Student: The target is the FZ domain of Drosophila Frizzled-3, and the site is a largely helical surface with adjoining loops. The binder is a nanobody.

Target: PNGLQCQPIAVSACQGLGYNMTALPNLAGHTNQLEAELQIAKLVPLIESGCSRRARFLLCSSLFPLCTPDVPRPVAACKLLCETVRGECMENAPPELMELWPSFLNCDGLPQPEKHELCMQI

Starting nanobody: QLQLVESGGGLVQAGGSLRLSCTASGSTNGMGWFRQGPGKEREFVAVISSNGGTTYYVDSVKGRFTISRDNAKNTLYLQMNSLKSEDTAVYYCAAVVRRGGDNEKYWGKGTRVTVSS

Structure prediction before any mutation:
């Protein structure tokens, strides 16, 4: 393509994150927003359980990473944010609900500011 | 501050039914029910999405309890059928409100359900 192609986040469940532009493919490997929407629909019970204040941000940003002309690749959430959300949800949600945690989201694979990697920490 | 007021608890015989309600003081996103039995930690019962289209239940209540909501009335329901003594608990309404990238969680004060054998 002719460089990074940012597009608006079209899925309402993931709007209002503090940014509105994303790019594909996402962390799950989706090449269109319909695939990401179907994945988000499966995660709604976890997101809306309130198991962590930042669950919506983390899960939505994994499917709709920040796209900005200032950087050549979409920006994902930081490892620490992922670990915080996962830990809070492990404490505050039952194991049945935690079965919904997406297999593509491994906190160890996310960028870290300590290694001078760009990532979102909210 | 969002306020949540539960009602509908009471004493019921095993095998019976009860319907809990929770009225919110304003619009919410996800809502759910939790319960705390005697001497136990609070546990998840059920959650329902903002538009009511997606629900999830703990295994022990599947097929017996139904969560629903009426967004025009800002009211959450829990229909409890085939009640068992182990369902005895204080039932708490919970609601989530989106605040930017965060979700803020609010709790009701609870309504007591006692299932006699």
């Amino acid at each position: 393509p002719n460089g990074l192609q940012c597009q608006p986040i079209a899925v309402s469940a993931c709007q209002g994150l503090g940014y509105n532009m994303t790019a594909l493919p996402n962390l799950a490997g989706h090449t269109n927003q319909l695939e990401a929407e179907l994945q988000i629909a499966k995660l709604v019970p976890l997101i809306e359980s309130g198991c962590s204040r930042r669950a919506r941000f983390l899960l939505c940003s994994s499917l709709f990473p920040l796209c900005t002309p200032d950087v050549p690749r979409p920006v994902a959430a930081c490892k620490l944010l992922c670990e915080t959300v996962r830990g809070e949800c492990m404490e505050n949600a039952p194991p049945e609900l935690m079965e919904l945690w997406p297999s593509f989201l491994n906190c160890d694979g996310l960028p870290q500011p300590e290694k001078h990697e760009l990532c979102m920490q909210i | 501050q969002l306020q949540l007021v539960e009602s509908g608890g009471g004493l019921v015989q095993a095998g019976g039914s009860l319907r809990l309600s929770c009225t919110a003081s304003g619009s919410t996103n996800g809502m759910g029910w939790f319960r705390q039995g005697p001497g136990k930690e609070r546990e998840f019962v059920a959650v329902i999405s903002s538009n009511g289209g997606t629900t999830y239940y703990v295994d022990s209540v599947k097929g017996r309890f139904t969560i629903s909501r009426d967004n025009a009335k800002n009211t959450l329901y829990l229909q409890m059928n085939s009640l068992k003594s182990e369902d005895t608990a204080v039932y708490y309404c919970a609601a989530v409100v989106r605040r930017g990238g965060d979700n803020e969680k609010y709790w009701g004060k609870g309504t007591r359900v006692t299932v006699s054998s």

How should I read each round?

Tutor: Every structure and binding outcome here is a computer prediction, not a measurement. Each round mutates the binder and is compared with the baseline, the best design so far.

Student: Binder G30 hydrogen-bonds through its backbone to target E48. Does G30Y retain less affinity than the baseline?

Tutor: Yes, it is predicted to retain less. No reliable pose emerges, perhaps because the ring doesn't fit where glycine sits.

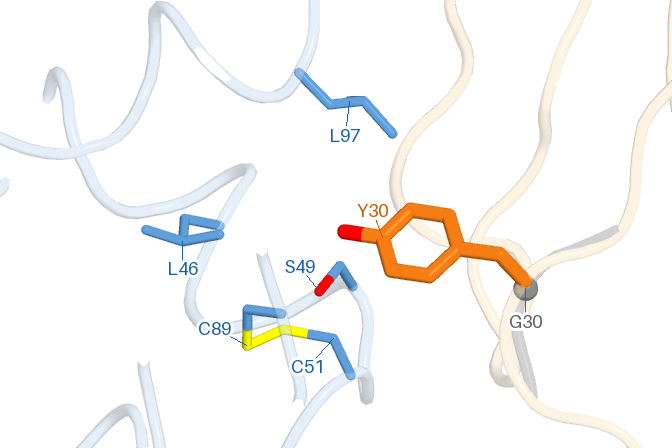
G30Y near target L46, S49 and L97, with the old binder overlaid on the new pose, the old residue gray, the new orange and the target blue. These views use one predicted model apiece and draw its polar contacts as dashes; the text counts only contacts that most of the models share.

Student: Binder S49 grazes target V44 and E48, and binder D102 salt-bridges target R53 and R54. If we make S49Y+D102Q, do we lose affinity?

Tutor: Yes, predicted affinity falls, and the pose is uncertain. Added bulk, lost charge or both could be responsible.

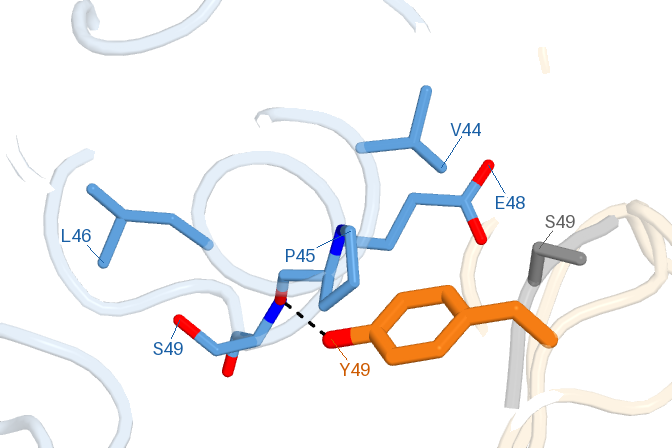
Binder S49Y beside target V44, P45 and E48.

Student: Binder N103 hydrogen-bonds to the backbones of target I47 and R53. N103E: keep or toss?

Tutor: Either, since modelled binding is about the same, so the baseline stands. Glutamate keeps the R53 bond and salt-bridges target R56. Losing the I47 bond and binder D102's bridge to R53 may offset that.

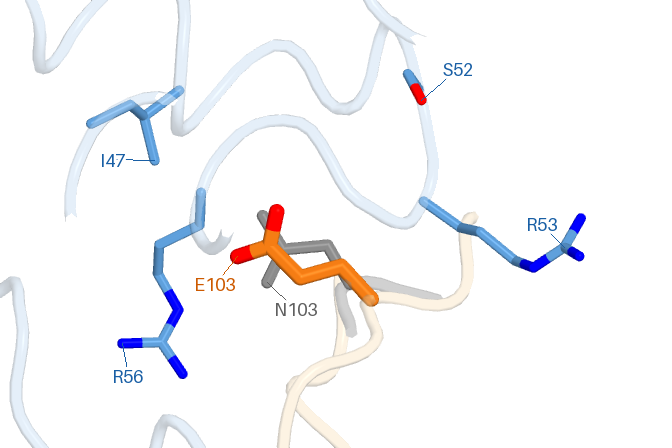
N103E with target I47, R53 and R56.

Student: Binder V96 brushes target E48, S49 and G50, while binder R98 lies against the similarly charged target R56. Should I worry that V96I+R98L might wreck binding?

Tutor: Yes, binding is predicted to worsen, with no dependable pose. Removing a repulsion apparently isn't enough, though either mutation could be at fault.

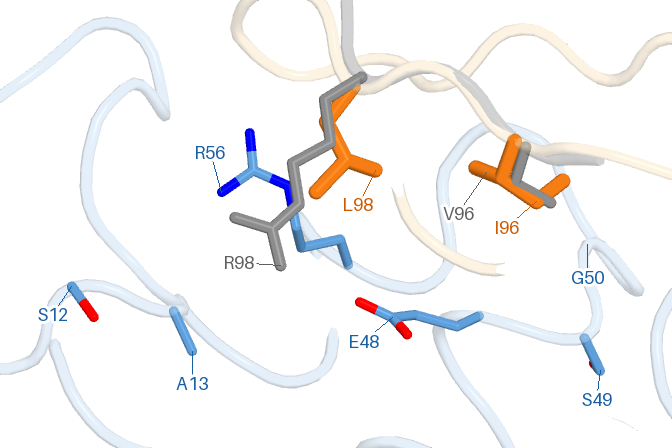
V96I+R98L near target E48, G50 and R56.

Student: With binder R98 still against target R56, and binder N103 bonded to target I47 and R53, does R98Y+N103D improve binding?

Tutor: Yes, in the prediction, and it becomes the baseline. Y98 rests on target R56 and hydrogen-bonds to target E48. D103 keeps the R53 backbone bond and salt-bridges R56. Trading repulsion for attraction plausibly helps, but neither mutation can take sole credit.

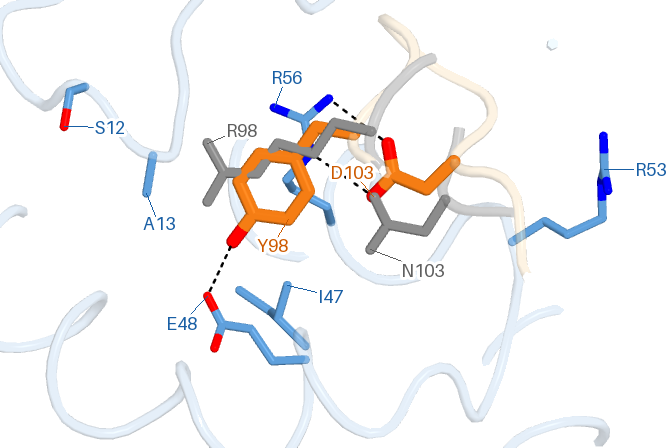
R98Y+N103D with target E48, R53 and R56.

Student: Binder D103 now holds target R53 and R56. Does D103W make the association less stable?

Tutor: Probably, in the model, so aspartate stays. The pose is unresolved, but tryptophan can't form the salt bridge and may be too large.

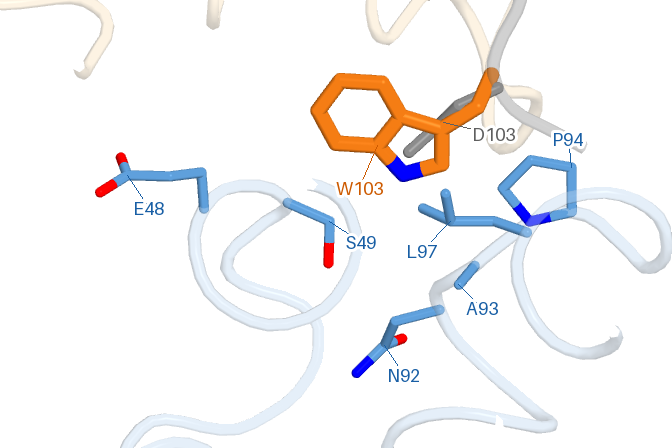
D103W near target E48, P94 and L97, with the old binder overlaid on the new pose.

Student: At that same contact with target R53 and R56, does D103E retain less affinity than the baseline?

Tutor: No, predicted affinity is about equal. Glutamate keeps the R53 backbone bond, lies against target I47 and hydrogen-bonds to R56's backbone. Those contacts may make up for the salt bridges lost at binder 102 and 103. D103 remains.

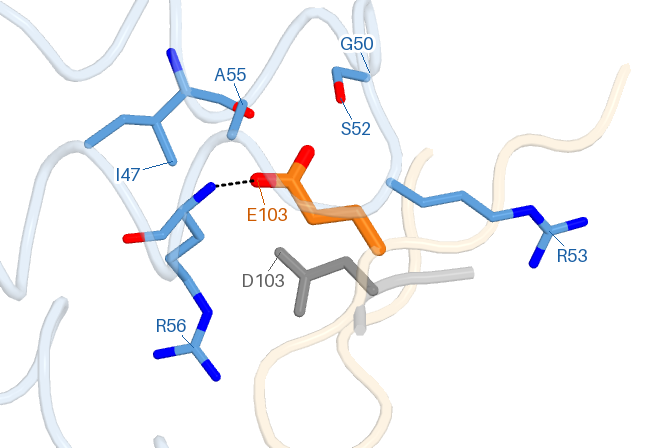
D103E among target I47, R53 and R56.

Student: In this baseline, binder G30 only skims target E48. If we make G30S, do we lose affinity?

Tutor: No, computed affinity is kept. Serine hydrogen-bonds to E48, but binder G100 loses its bond to target R56, so the changes may cancel. Glycine stays.

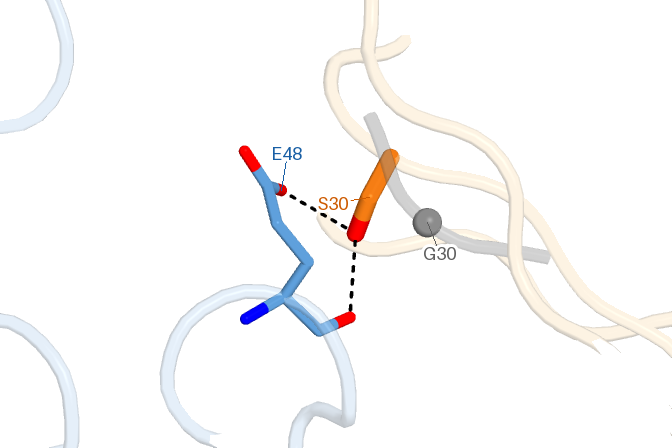
G30S beside target E48.

Student: And G30Y on this baseline, replacing that light touch on target E48: keep or toss?

Tutor: Toss; predicted binding worsens, again without a settled pose. Since serine is tolerated, the position seems to have room only for small residues.

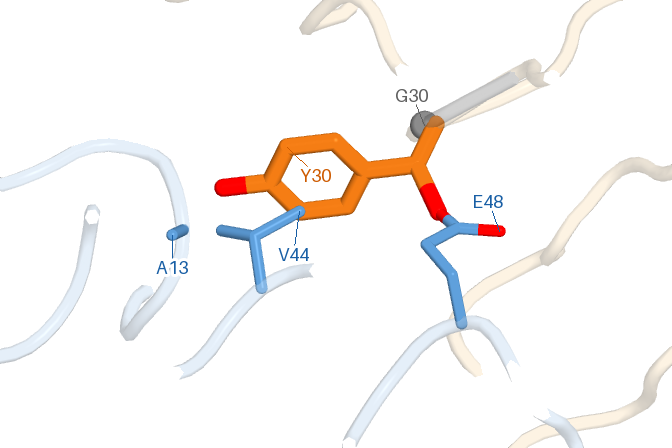
G30Y near target A13, V44 and E48, with the old binder overlaid on the new pose.

Student: Binder Y98 hydrogen-bonds to target E48 and leans on target R56. Should Y98I worry me?

Tutor: Yes, binding is predicted to worsen, and no convincing pose appears. A short, branched hydrocarbon can't make that hydrogen bond and may lie poorly along R56.

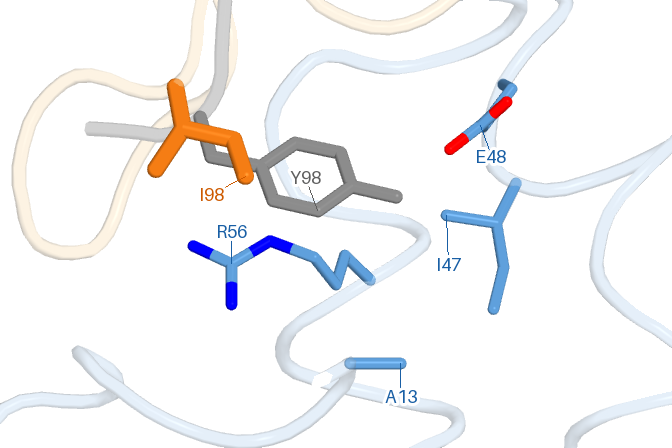
Y98I near target I47, E48 and R56.

Student: Starting from those same tyrosine contacts, does Y98K improve binding?

Tutor: No, it's predicted to be roughly neutral, so Y98 stays. Lysine lies against target R56 despite their like charges, and lacks the bond to target E48. That suggests reach and a polar tip matter more here than charge or that one bond.

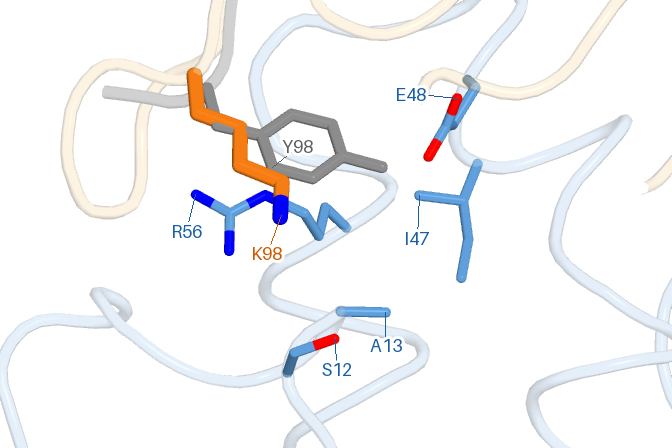
Y98K with target A13, E48 and R56.

Student: Binder T54 sits against target P45. Does T54I make the association less stable?

Tutor: No, the modelled association becomes more stable, and T54I joins the baseline. Isoleucine settles against target V44. Replacing a hydroxyl with hydrocarbon likely suits this nonpolar stretch of helix.

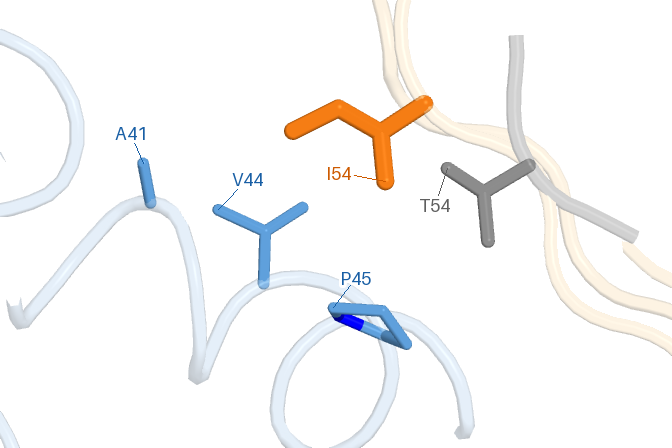
T54I beside target A41, V44 and P45.

Student: Binder G101 has only glancing contact with target G16, L17, R53, R54, F57 and I122. Does G101F retain less affinity than the baseline?

Tutor: No, it is expected to retain about the same, and isn't adopted. The ring meets target R54, F57, L81, Q121 and I122. The contacts don't explain why that brings no gain.

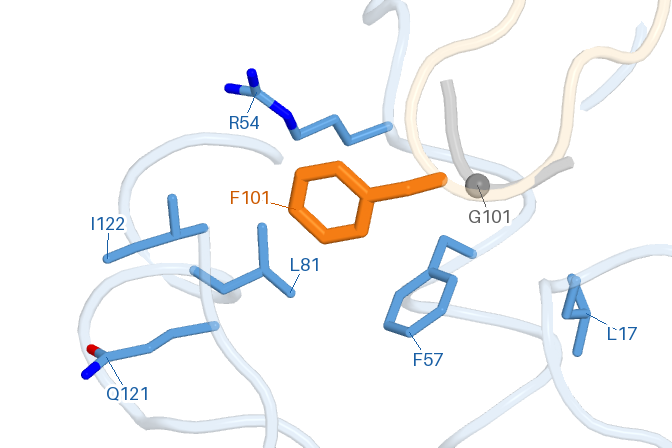
G101F among target R54, F57, L81 and I122.

Student: If we make G101A at that loosely touching glycine, do we lose affinity?

Tutor: No, predicted affinity holds, and the baseline is unchanged. The methyl touches target F57 and I122, perhaps too lightly to matter.

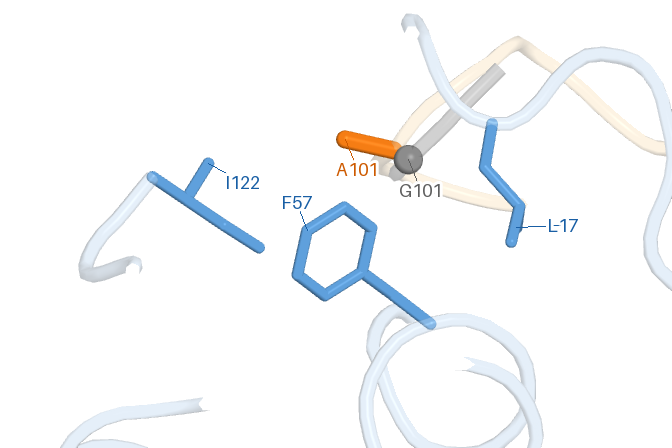
G101A with target L17, F57 and I122.

Student: G101V, at the same glycine: keep or toss?

Tutor: Either; computed binding is essentially unaffected, so G101 stays. Valine also reaches target F57 and I122, while binder D102 loses its bridge to target R53. Nonpolar contact here seems tolerated but unrewarded.

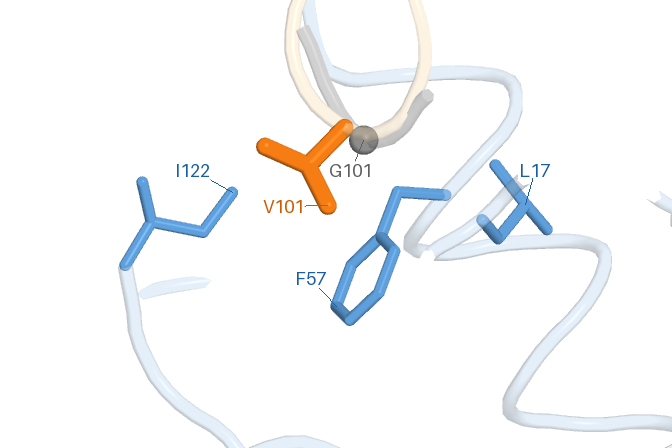
G101V with target L17, F57 and I122.

Student: Binder Y56 nestles against target P45, L97 and L100. I'm worried Y56N might wreck binding. Should I be?

Tutor: No, it seems to leave predicted binding alone. Asparagine loses L100 but still touches P45 and L97, and binder G101 and D102 gain contacts with target R54, which may compensate. The baseline keeps tyrosine.

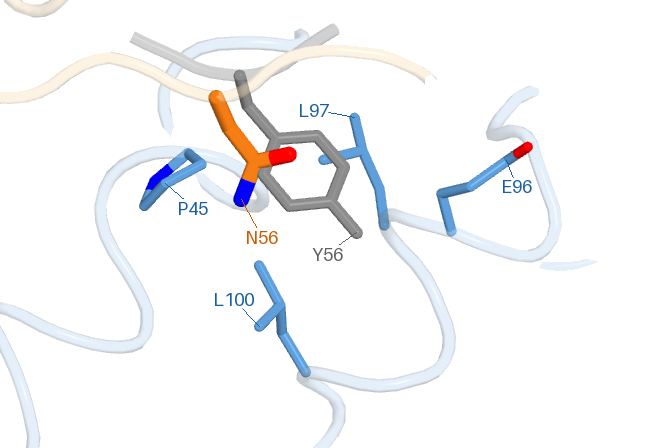
Y56N near target P45, L97 and L100.

Student: Binder V96 scarcely reaches target E48, S49 and G50. Does V96H improve binding?

Tutor: Yes, it is predicted to, and it enters the baseline. Histidine fits against target I47, E48 and G50, hydrogen-bonding to E48 and to I47's backbone. Its polar ring probably spans a gap that valine leaves open.

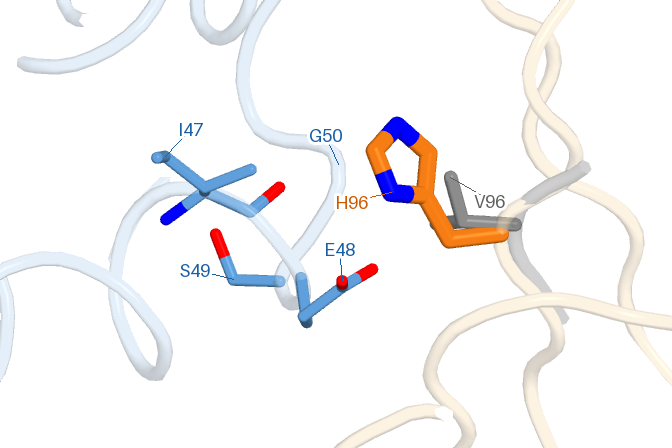
V96H with target I47, E48 and G50.

Student: Binder G101 still just brushes the target around L17, F57 and I122. Does G101Q make the association less stable?

Tutor: Probably, according to the prediction, so glycine stays. Glutamine bonds to L17's backbone and touches F57 and I122. However, binder H96 loses its bond to target I47 and its contact with target G50, and binder D59 nears the like-charged target E96. The local gain may cost a better fit elsewhere.

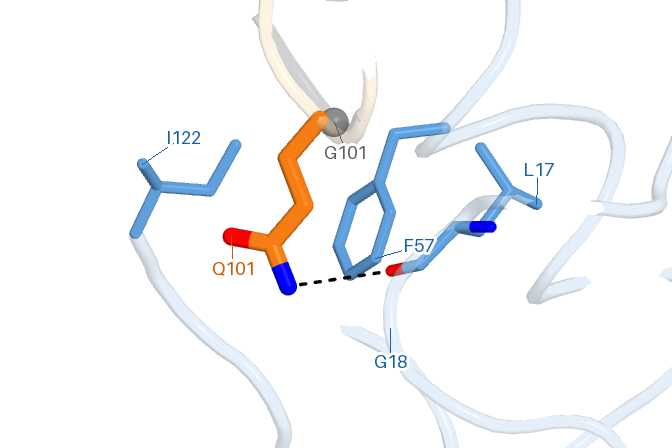
G101Q with target L17, F57 and I122.

Student: Which design comes out best?

Tutor: The one carrying T54I+V96H+R98Y+N103D. It is predicted to bind far better than the start, with a confidently modelled interface.

Its sequence: QLQLVESGGGLVQAGGSLRLSCTASGSTNGMGWFRQGPGKEREFVAVISSNGGITYYVDSVKGRFTISRDNAKNTLYLQMNSLKSEDTAVYYCAAHVYRGGDDEKYWGKGTRVTVSS

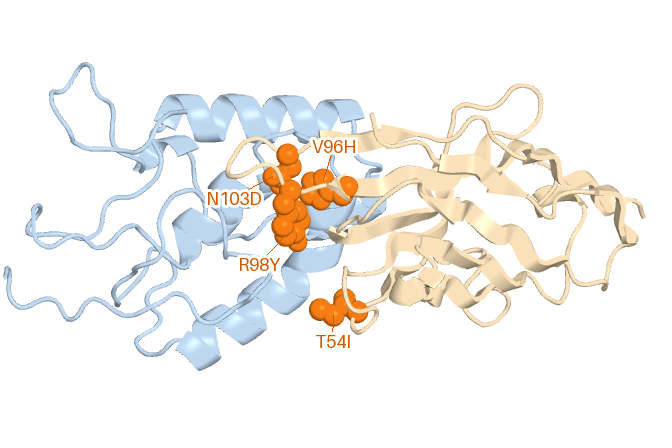
The final complex, with the target pale blue, the binder pale orange and the side chains of T54I+V96H+R98Y+N103D as orange spheres.

Student: So what does this target want from a binder?

Tutor: The predictions favor matching each part of the site with its own chemistry. The target's nonpolar A41, V44 and P45 suit a hydrophobic side chain like isoleucine at binder 54. Binder F44, V47 and Y56 extend that contact over target P45, P94, L97 and L100, although the ring at 56 is replaceable.

Around target I47 and E48, they favor side chains that both pack and hydrogen-bond, notably histidine at binder 96. Binder 98 does best with something long and polar-tipped along target R56, such as tyrosine or lysine. The target's basic R53, R54 and R56 pair with an acidic run at binder 102 to 104, with either aspartate or glutamate at 103.

They argue against tyrosine at binder 30, isoleucine at 98, and the pairs S49Y+D102Q and V96I+R98L, and probably against tryptophan at 103 and glutamine at 101. Nonpolar side chains at 101 add contacts without adding predicted affinity, so judge a mutation by its effect on the whole interface.